Scientist: A leucine sits in a strand amid the polar residues of this site on our target, co-chaperonin GroES from an uncultured virus. The target sequence is: MENIPITPLADRVLIQPIEAEESTYGNIVVPDMGKDRPDFGNVLAVGPGRYDNNGNLVPMRVEVGQKVIMPKYGANTVEIEGEEYVLASESEILGVVNQ

The binder is a nanobody, numbered sequentially along its chain, and starts as: EVQLVESGGGLVQAGGSLRLSCAASGSVTGVVAMGWYRQAPGKQRVVVASITSRGIIRYSNSVKGRFTISRDNAKNTVYLQMNSLKPEDTAVYYCWLLLFRRGKYWGQGTQVTVSS

A model of the two together, with the target as the first chain:
Amino acid sequence: MENIPITPLADRVLIQPIEAEESTYGNIVVPDMGKDRPDFGNVLAVGPGRYDNNGNLVPMRVEVGQKVIMPKYGANTVEIEGEEYVLASESEILGVVNQ
Amino acid sequence: EVQLVESGGGLVQAGGSLRLSCAASGSVTGVVAMGWYRQAPGKQRVVVASITSRGIIRYSNSVKGRFTISRDNAKNTVYLQMNSLKPEDTAVYYCWLLLFRRGKYWGQGTQVTVSS
Repeated sequence: MENIPITPLADRVLIQPIEAEESTYGNIVVPDMGKDRPDFGNVLAVGPGRYDNNGNLVPMRVEVGQKVIMPKYGANTVEIEGEEYVLASESEILGVVNQ
Repeated sequence: EVQLVESGGGLVQAGGSLRLSCAASGSVTGVVAMGWYRQAPGKQRVVVASITSRGIIRYSNSVKGRFTISRDNAKNTVYLQMNSLKPEDTAVYYCWLLLFRRGKYWGQGTQVTVSS
């Protein structure tokens, strides 16, 4: 069952964008300013978290399987088997879509 | 077509234990992760636990130390062992499955009721 070639480090999150036809806007309206990047994505992997100034691990609040609102710009992309995915820090994720 | 079937729910006294099972059937290829959400009456569906295809396990803070998620890859089945149950754990428990490039699938839910 090899599915994810990338393990996010620190507070990073690997996200699979949901294509616009599959996107749900529910009670949340997110402007679509770029036609190439969908507003939403599924979290495929999360890092262990980042360490604070005291050396304590700050745990991730985003979890695998959640649907998130992706940043419009600035987050890195990676290609996995011909498809683009987003690799973003947790702070760059705009929100988690409640189901 | 992918189907998820939960089982193992029921009524249990506080302090007791239950084991939930969720079997995935159909064209189950490209498994990224499986896990459990729960929905208490009048509340949003929230994450309980997840296990990735590479064995990385995460729990919500409210269940750490009491619940254990595990997986049988040969049967495409995920389990949730729930110990030291509390009335606050009363909810419908939903199994979910995330498939690479195919999105997320949900089971029908199984009721867990913890009486005081």

Colleague: That leucine is the target's L44, which the binder meets with V32 and F100. All structures and binding changes here come from computation, with nothing measured at the bench.

Scientist: What does R101→Y do in the binder's CDR3?

Colleague: Predicted affinity decreases. R101 rests against the target's E83 and forms a salt bridge with it, which a neutral tyrosine cannot do. That loss is a plausible cause, though the variant has no reliable pose to inspect.

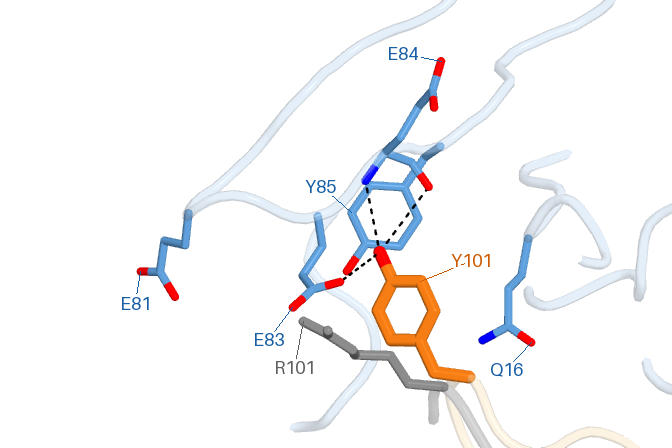
R101→Y near target E81, E83 and Y85, with the old side chain gray, the new one orange and target residues blue. The close-ups each come from a single predicted structure, whose polar contacts are dashed; only those that persist from model to model count as bonds in the text.

Scientist: And R101→S/G103→K, both in CDR3?

Colleague: The pair is predicted to weaken binding. Serine also gives up the bridge to target E83, while lysine adds bulk where glycine only grazes target N42. The pose is uncertain, and either change could be responsible.

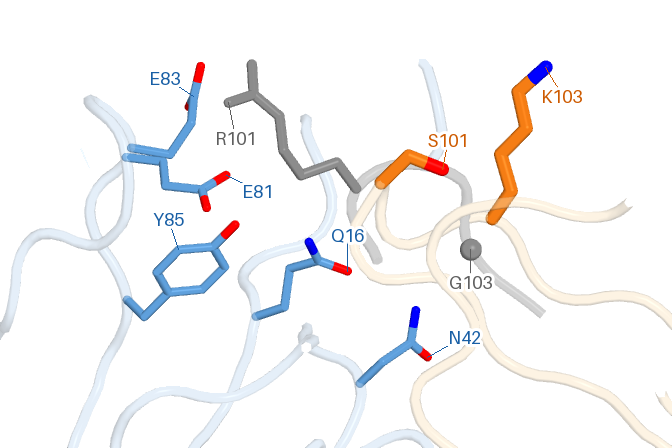
R101→S/G103→K laid onto the earlier pose, near target Q16, N42 and E83.

Scientist: What about F100→W/G103→N in the same loop?

Colleague: Again predicted affinity decreases, with no dependable pose. F100 lies against target L44 and Y85. Both changes enlarge a residue, so crowding is possible, but I cannot separate their effects.

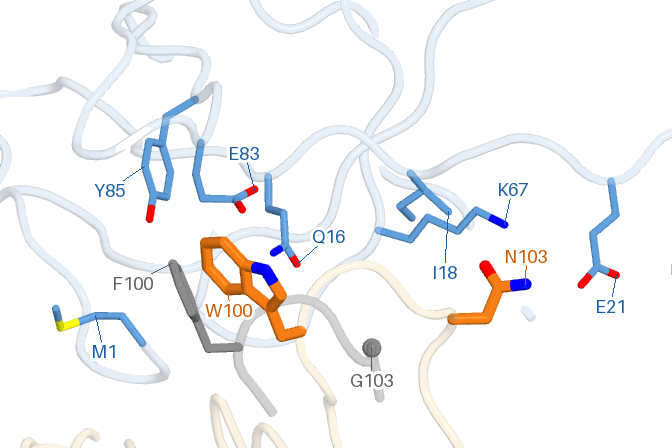
F100→W/G103→N near target Q16, E83 and Y85.

Scientist: How does K104→P fare, further along CDR3?

Colleague: It is predicted to weaken binding. K104 leans on target G65 and hydrogen-bonds to its backbone. Proline has no hydrogen-bond donor and constrains the loop. Either might matter, but the variant cannot be placed with confidence.

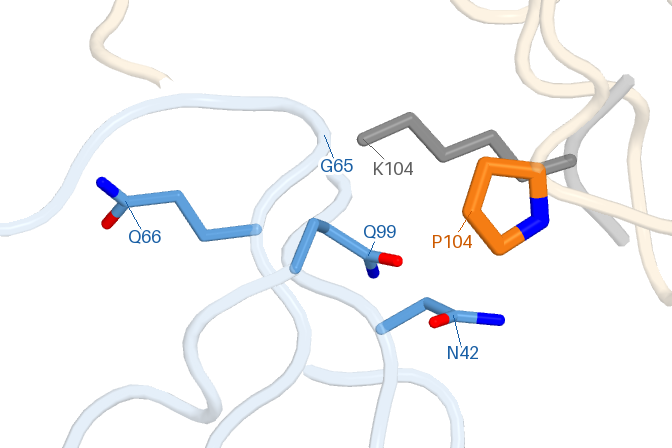
K104→P near target N42, G65 and Q66.

Scientist: What happens with F100→M?

Colleague: Predicted affinity increases, and this variant becomes the current lead. Methionine keeps the contact with target L44 and trades Y85 for E2 and I4, near the target's N-terminus. A flexible hydrophobic chain may follow that surface better than a rigid ring.

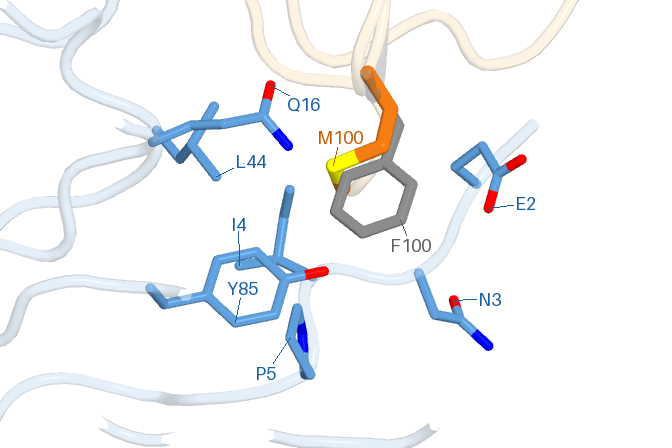
F100→M near target E2, I4, L44 and Y85.

Scientist: With M100 in place, what about its neighbor, L99→V?

Colleague: Predicted affinity decreases. Neither residue holds a steady target contact, so the effect is probably indirect. Binder V32 shifts from target L44 to E2, and binder W106 loses target Q99. Binder L98 gains L44 and R101 gains a bridge to E83, apparently without making up the difference.

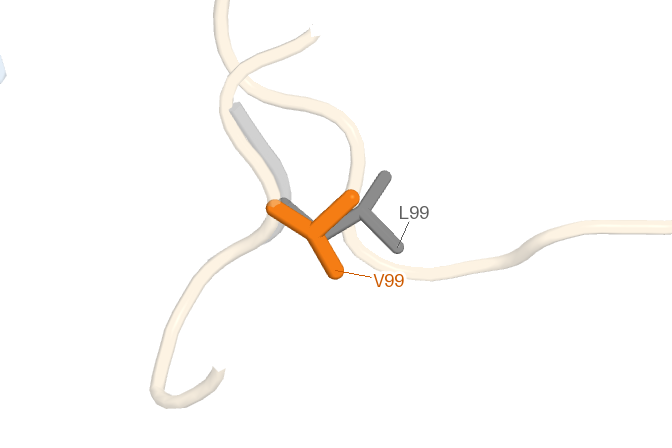
L99→V, with no target residue close enough to draw.

Scientist: Moving to CDR2, what does S53→Y do?

Colleague: Predicted affinity is essentially unchanged. In the current lead, serine touches target M1. Tyrosine touches M1 and E2, and lying along the tip of the chain seems to add little. The lead keeps serine.

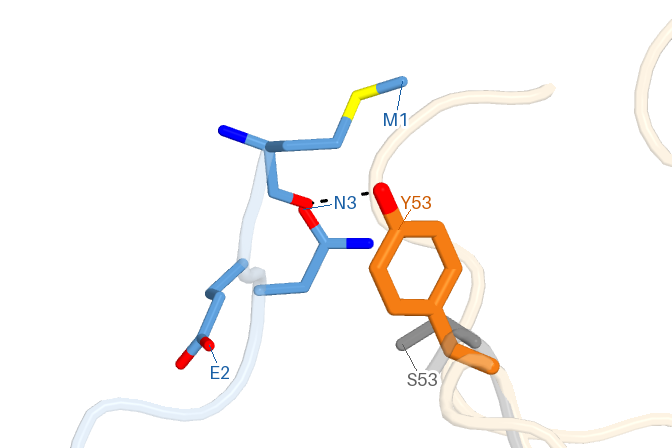
S53→Y near target M1, E2 and N3.

Scientist: And the combination T52→D/S53→Y?

Colleague: It is predicted to strengthen binding greatly, and both changes join the lead. Y53 now sits among target I4, L14, L44 and A45 and hydrogen-bonds to the backbone of I6. That hydrophobic patch with a polar edge suits tyrosine. Binder V31 and V32 gain contacts at the target's N-terminus, while M100 lets go of L44.

Tyrosine alone makes no difference, so aspartate presumably helps it settle there. The contacts do not say how, since D52 touches target V64 just as threonine does.

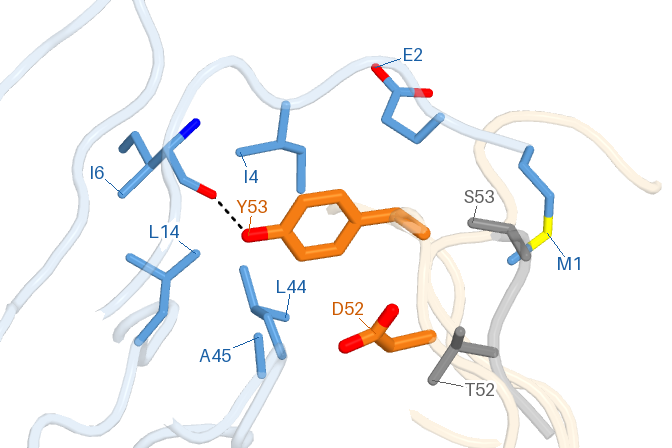
T52→D/S53→Y near target I4, I6, L14, L44 and A45.

Scientist: Back in CDR3, how about K104→H?

Colleague: Predicted affinity decreases sharply. Histidine keeps the hydrogen bond to target G65 and adds one to N42. Across the interface, however, binder V31 loses its backbone bond to target E2, and V32 loses E2 and I4. The shorter ring may shift the whole binder, at a cost that new contacts elsewhere do not repay.

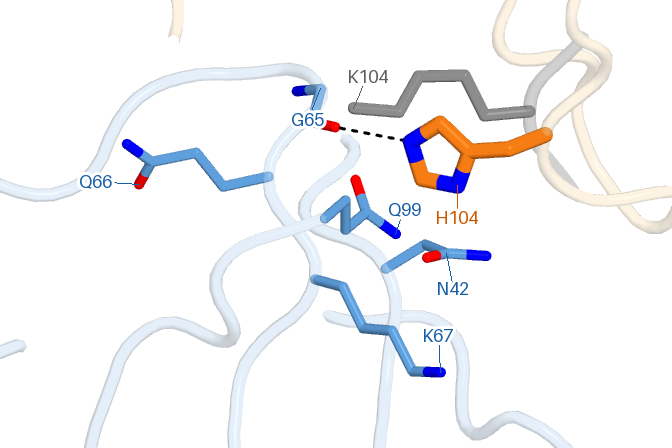
K104→H near target N42, G65 and Q66.

Scientist: What about R54→L/K104→R, in CDR2 and CDR3?

Colleague: Predicted affinity holds about level, so neither is kept. Arginine, long and positive like lysine, preserves the bond to target G65. Leucine touches target T7, giving up R54's contact with P8 and its bond to the V46 backbone. Binder R58 takes over that bond but loses its salt bridge to target E63. The two changes could be offsetting each other.

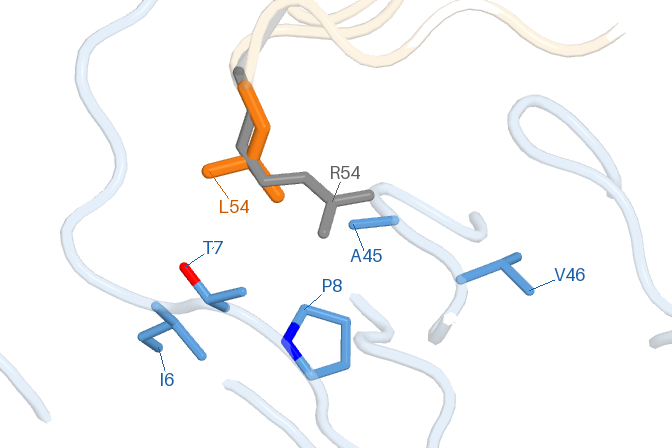
R54→L near target T7, P8 and V46.

Scientist: What does L98→I do in CDR3?

Colleague: This change is predicted to strengthen binding and is carried forward. Both isomers lie against target N42 and L44, so the difference seems to arise elsewhere. The binder's framework Y37 gains a hydrogen bond to the backbone of target G65, and its R45 regains target Q99, while M100 loses I4, Q16 and Y85. Branching nearer the backbone may seat the framework better.

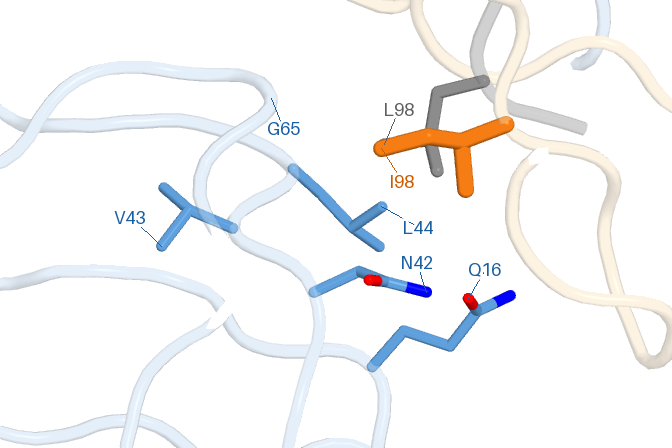
L98→I near target N42, L44 and G65.

Scientist: And Y53→I in that new lead?

Colleague: There is a large decrease in predicted affinity. Isoleucine still touches target I4, L14 and L44 and makes backbone bonds to I4 and L44, but loses A45 and the bond to I6. Binder R58 also loses its bridge to target E63. Hydrophobicity alone appears insufficient here.

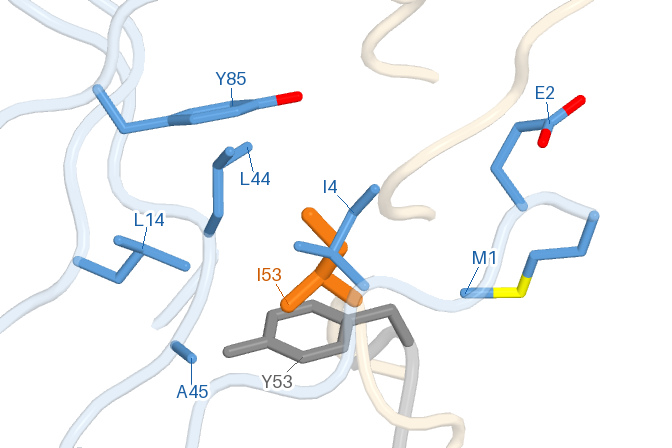
Y53→I near target I4, L14, L44 and A45.

Scientist: How does V31→I/Y53→R fare, spanning CDR1 and CDR2?

Colleague: It is predicted to weaken binding severely, and no trustworthy pose emerges. V31 normally touches target M1 and pairs its backbone with E2. Arginine would bring charge to the hydrophobic patch that Y53 occupies, which makes it the likelier culprit, though isoleucine may contribute.

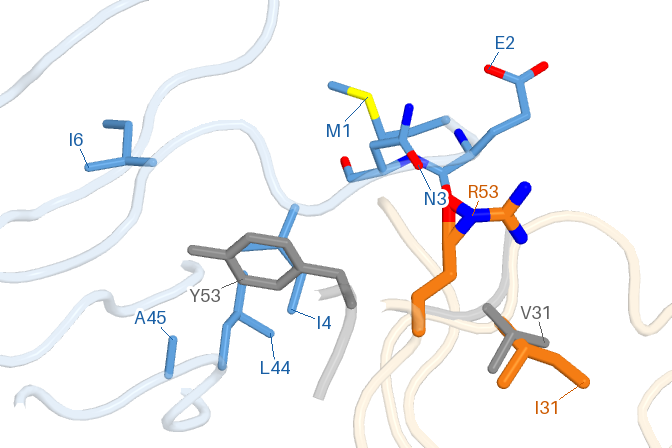
V31→I/Y53→R near target M1, E2, I4 and L44.

Scientist: What about G103→R by itself?

Colleague: Predicted affinity decreases steeply. Glycine only brushes target Q16 and N42, and arginine only brushes Q16, so contacts explain little. CDR3 may need glycine's backbone freedom or small size, which would also fit the lysine and asparagine variants.

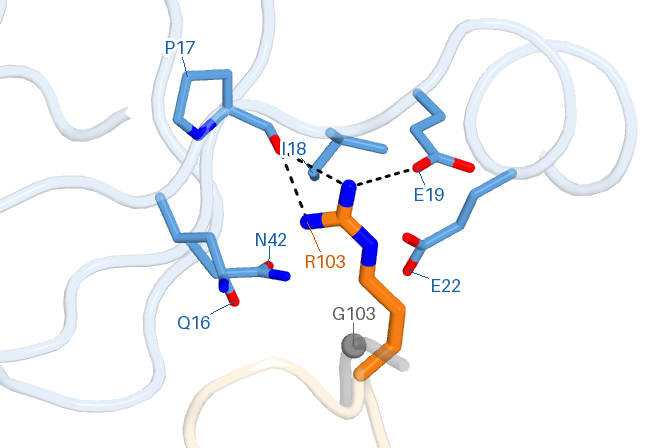
G103→R near target Q16, E19 and N42.

Scientist: And D52→N in CDR2?

Colleague: That is predicted to weaken binding greatly and leaves the pose unresolved. D52 makes only glancing contact with target M1, L44 and A45. Asparagine is nearly the same size, so the carboxylate may be what matters, perhaps by shaping the loop that presents Y53.

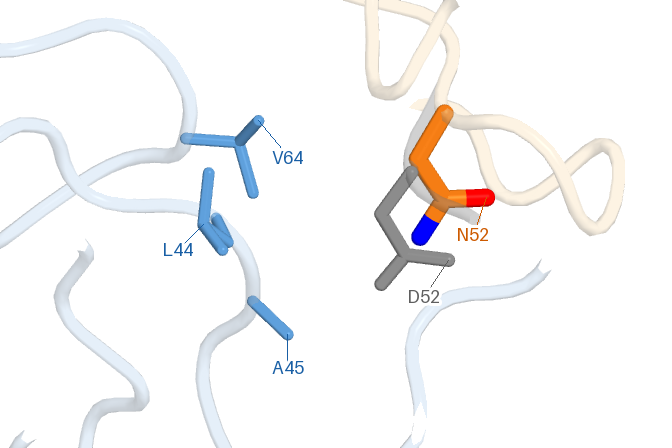
D52→N near target L44, A45 and V64.

Scientist: What does L99→V do in the current lead?

Colleague: This time predicted affinity barely moves, and leucine stays. Either residue hydrogen-bonds to target Q16 through its own backbone, which needs no particular side chain. The cost of this change evidently depends on the surrounding design.

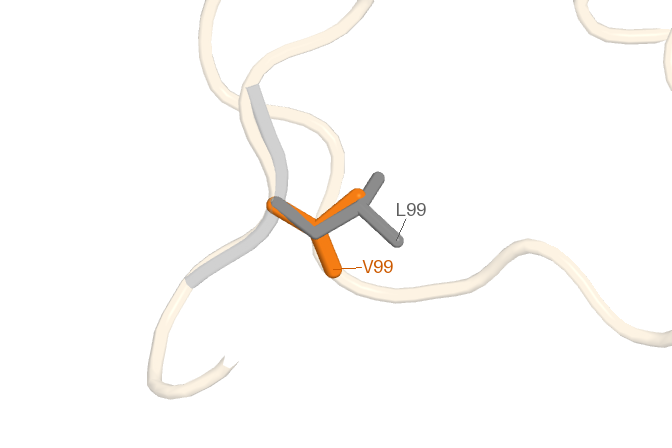
L99→V, with no target residue near enough to show.

Scientist: What about Y53→S?

Colleague: Predicted affinity decreases. Serine touches target I4 and L44 and bonds to their backbones, but gives up L14, A45 and the bond to I6. Binder R58 again loses its bridge to target E63. Serine costs less than isoleucine, so shape probably matters as well as hydrophobic bulk.

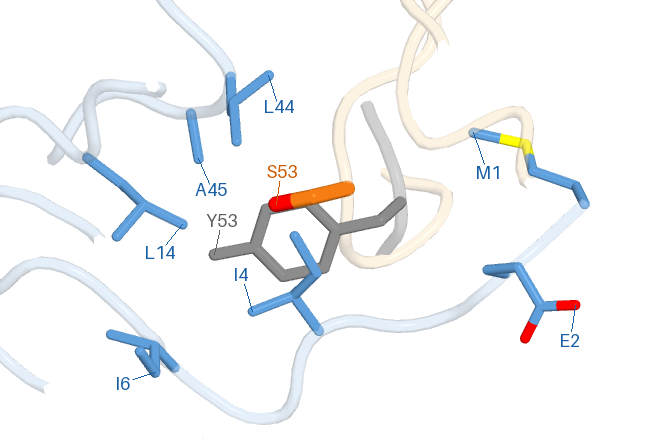
Y53→S near target I4, I6, L14 and L44.

Scientist: And V31→P in CDR1?

Colleague: Predicted affinity stays much the same, so valine remains. Proline keeps the contact with target M1 and the backbone bond to E2. Since proline has no amide hydrogen, that bond presumably uses its carbonyl.

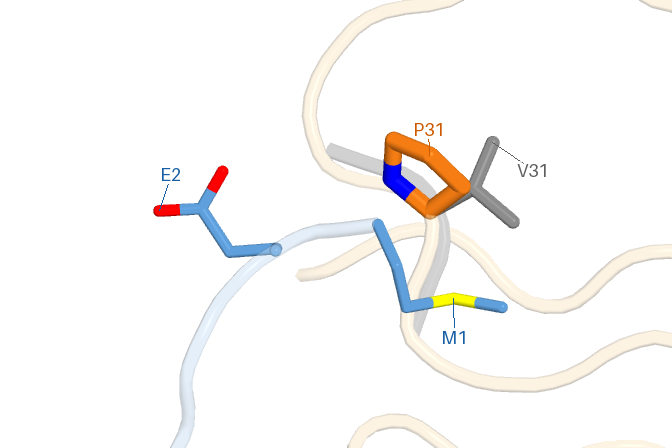
V31→P beside target M1 and E2.

Scientist: How does D52→M fare?

Colleague: Predicted affinity decreases markedly, with no convincing pose. Aspartate hardly touches the target, yet a longer hydrophobic chain cannot stand in for it. As with asparagine, losing the carboxylate may unsettle the loop.

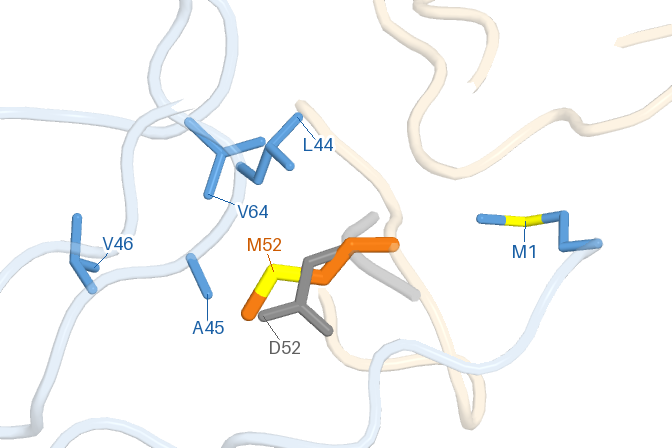
D52→M near target M1, L44, A45 and V64.

Scientist: So which design is best overall?

Colleague: The one carrying T52→D/S53→Y/L98→I/F100→M. It has a confidently modelled interface and is predicted to bind far more strongly than the starting design: EVQLVESGGGLVQAGGSLRLSCAASGSVTGVVAMGWYRQAPGKQRVVVASIDYRGIIRYSNSVKGRFTISRDNAKNTVYLQMNSLKPEDTAVYYCWLILMRRGKYWGQGTQVTVSS

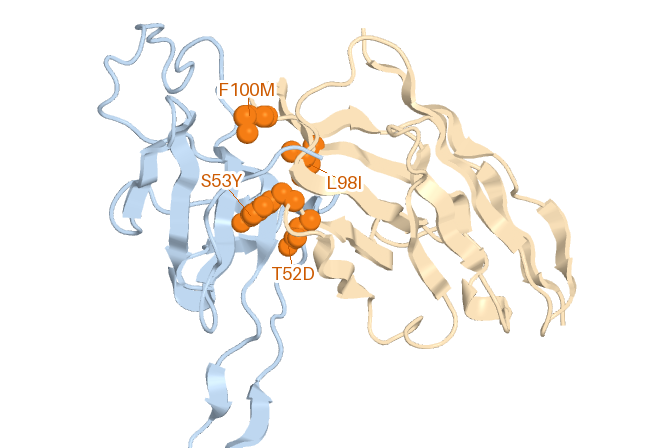
The final complex, with the target pale blue, the binder pale orange and side chains that differ from the start as orange spheres.

Scientist: What does this target want from a binder?

Colleague: The predictions favor covering the hydrophobic patch at target I4, L14, L44 and A45 with a tyrosine that also reaches the I6 backbone. Here that is binder Y53, supported by aspartate at 52. Binder V32 and I98 add compact hydrophobic contacts with target L44, and flexible methionine is preferred to phenylalanine at 100.

Around that core, they favor arginines at binder 58 and 101 facing target E63 and E83, and a long, positive side chain at 104 that joins Y37 in bonding to the backbone of target G65. Binder 31 pairs its backbone with target E2 and accepts valine or proline.

They argue against isoleucine or serine at binder 53, histidine or proline at 104, and replacing R101, D52 or G103. Those last two scarcely touch the target, so sparse contact does not make a position safe to change.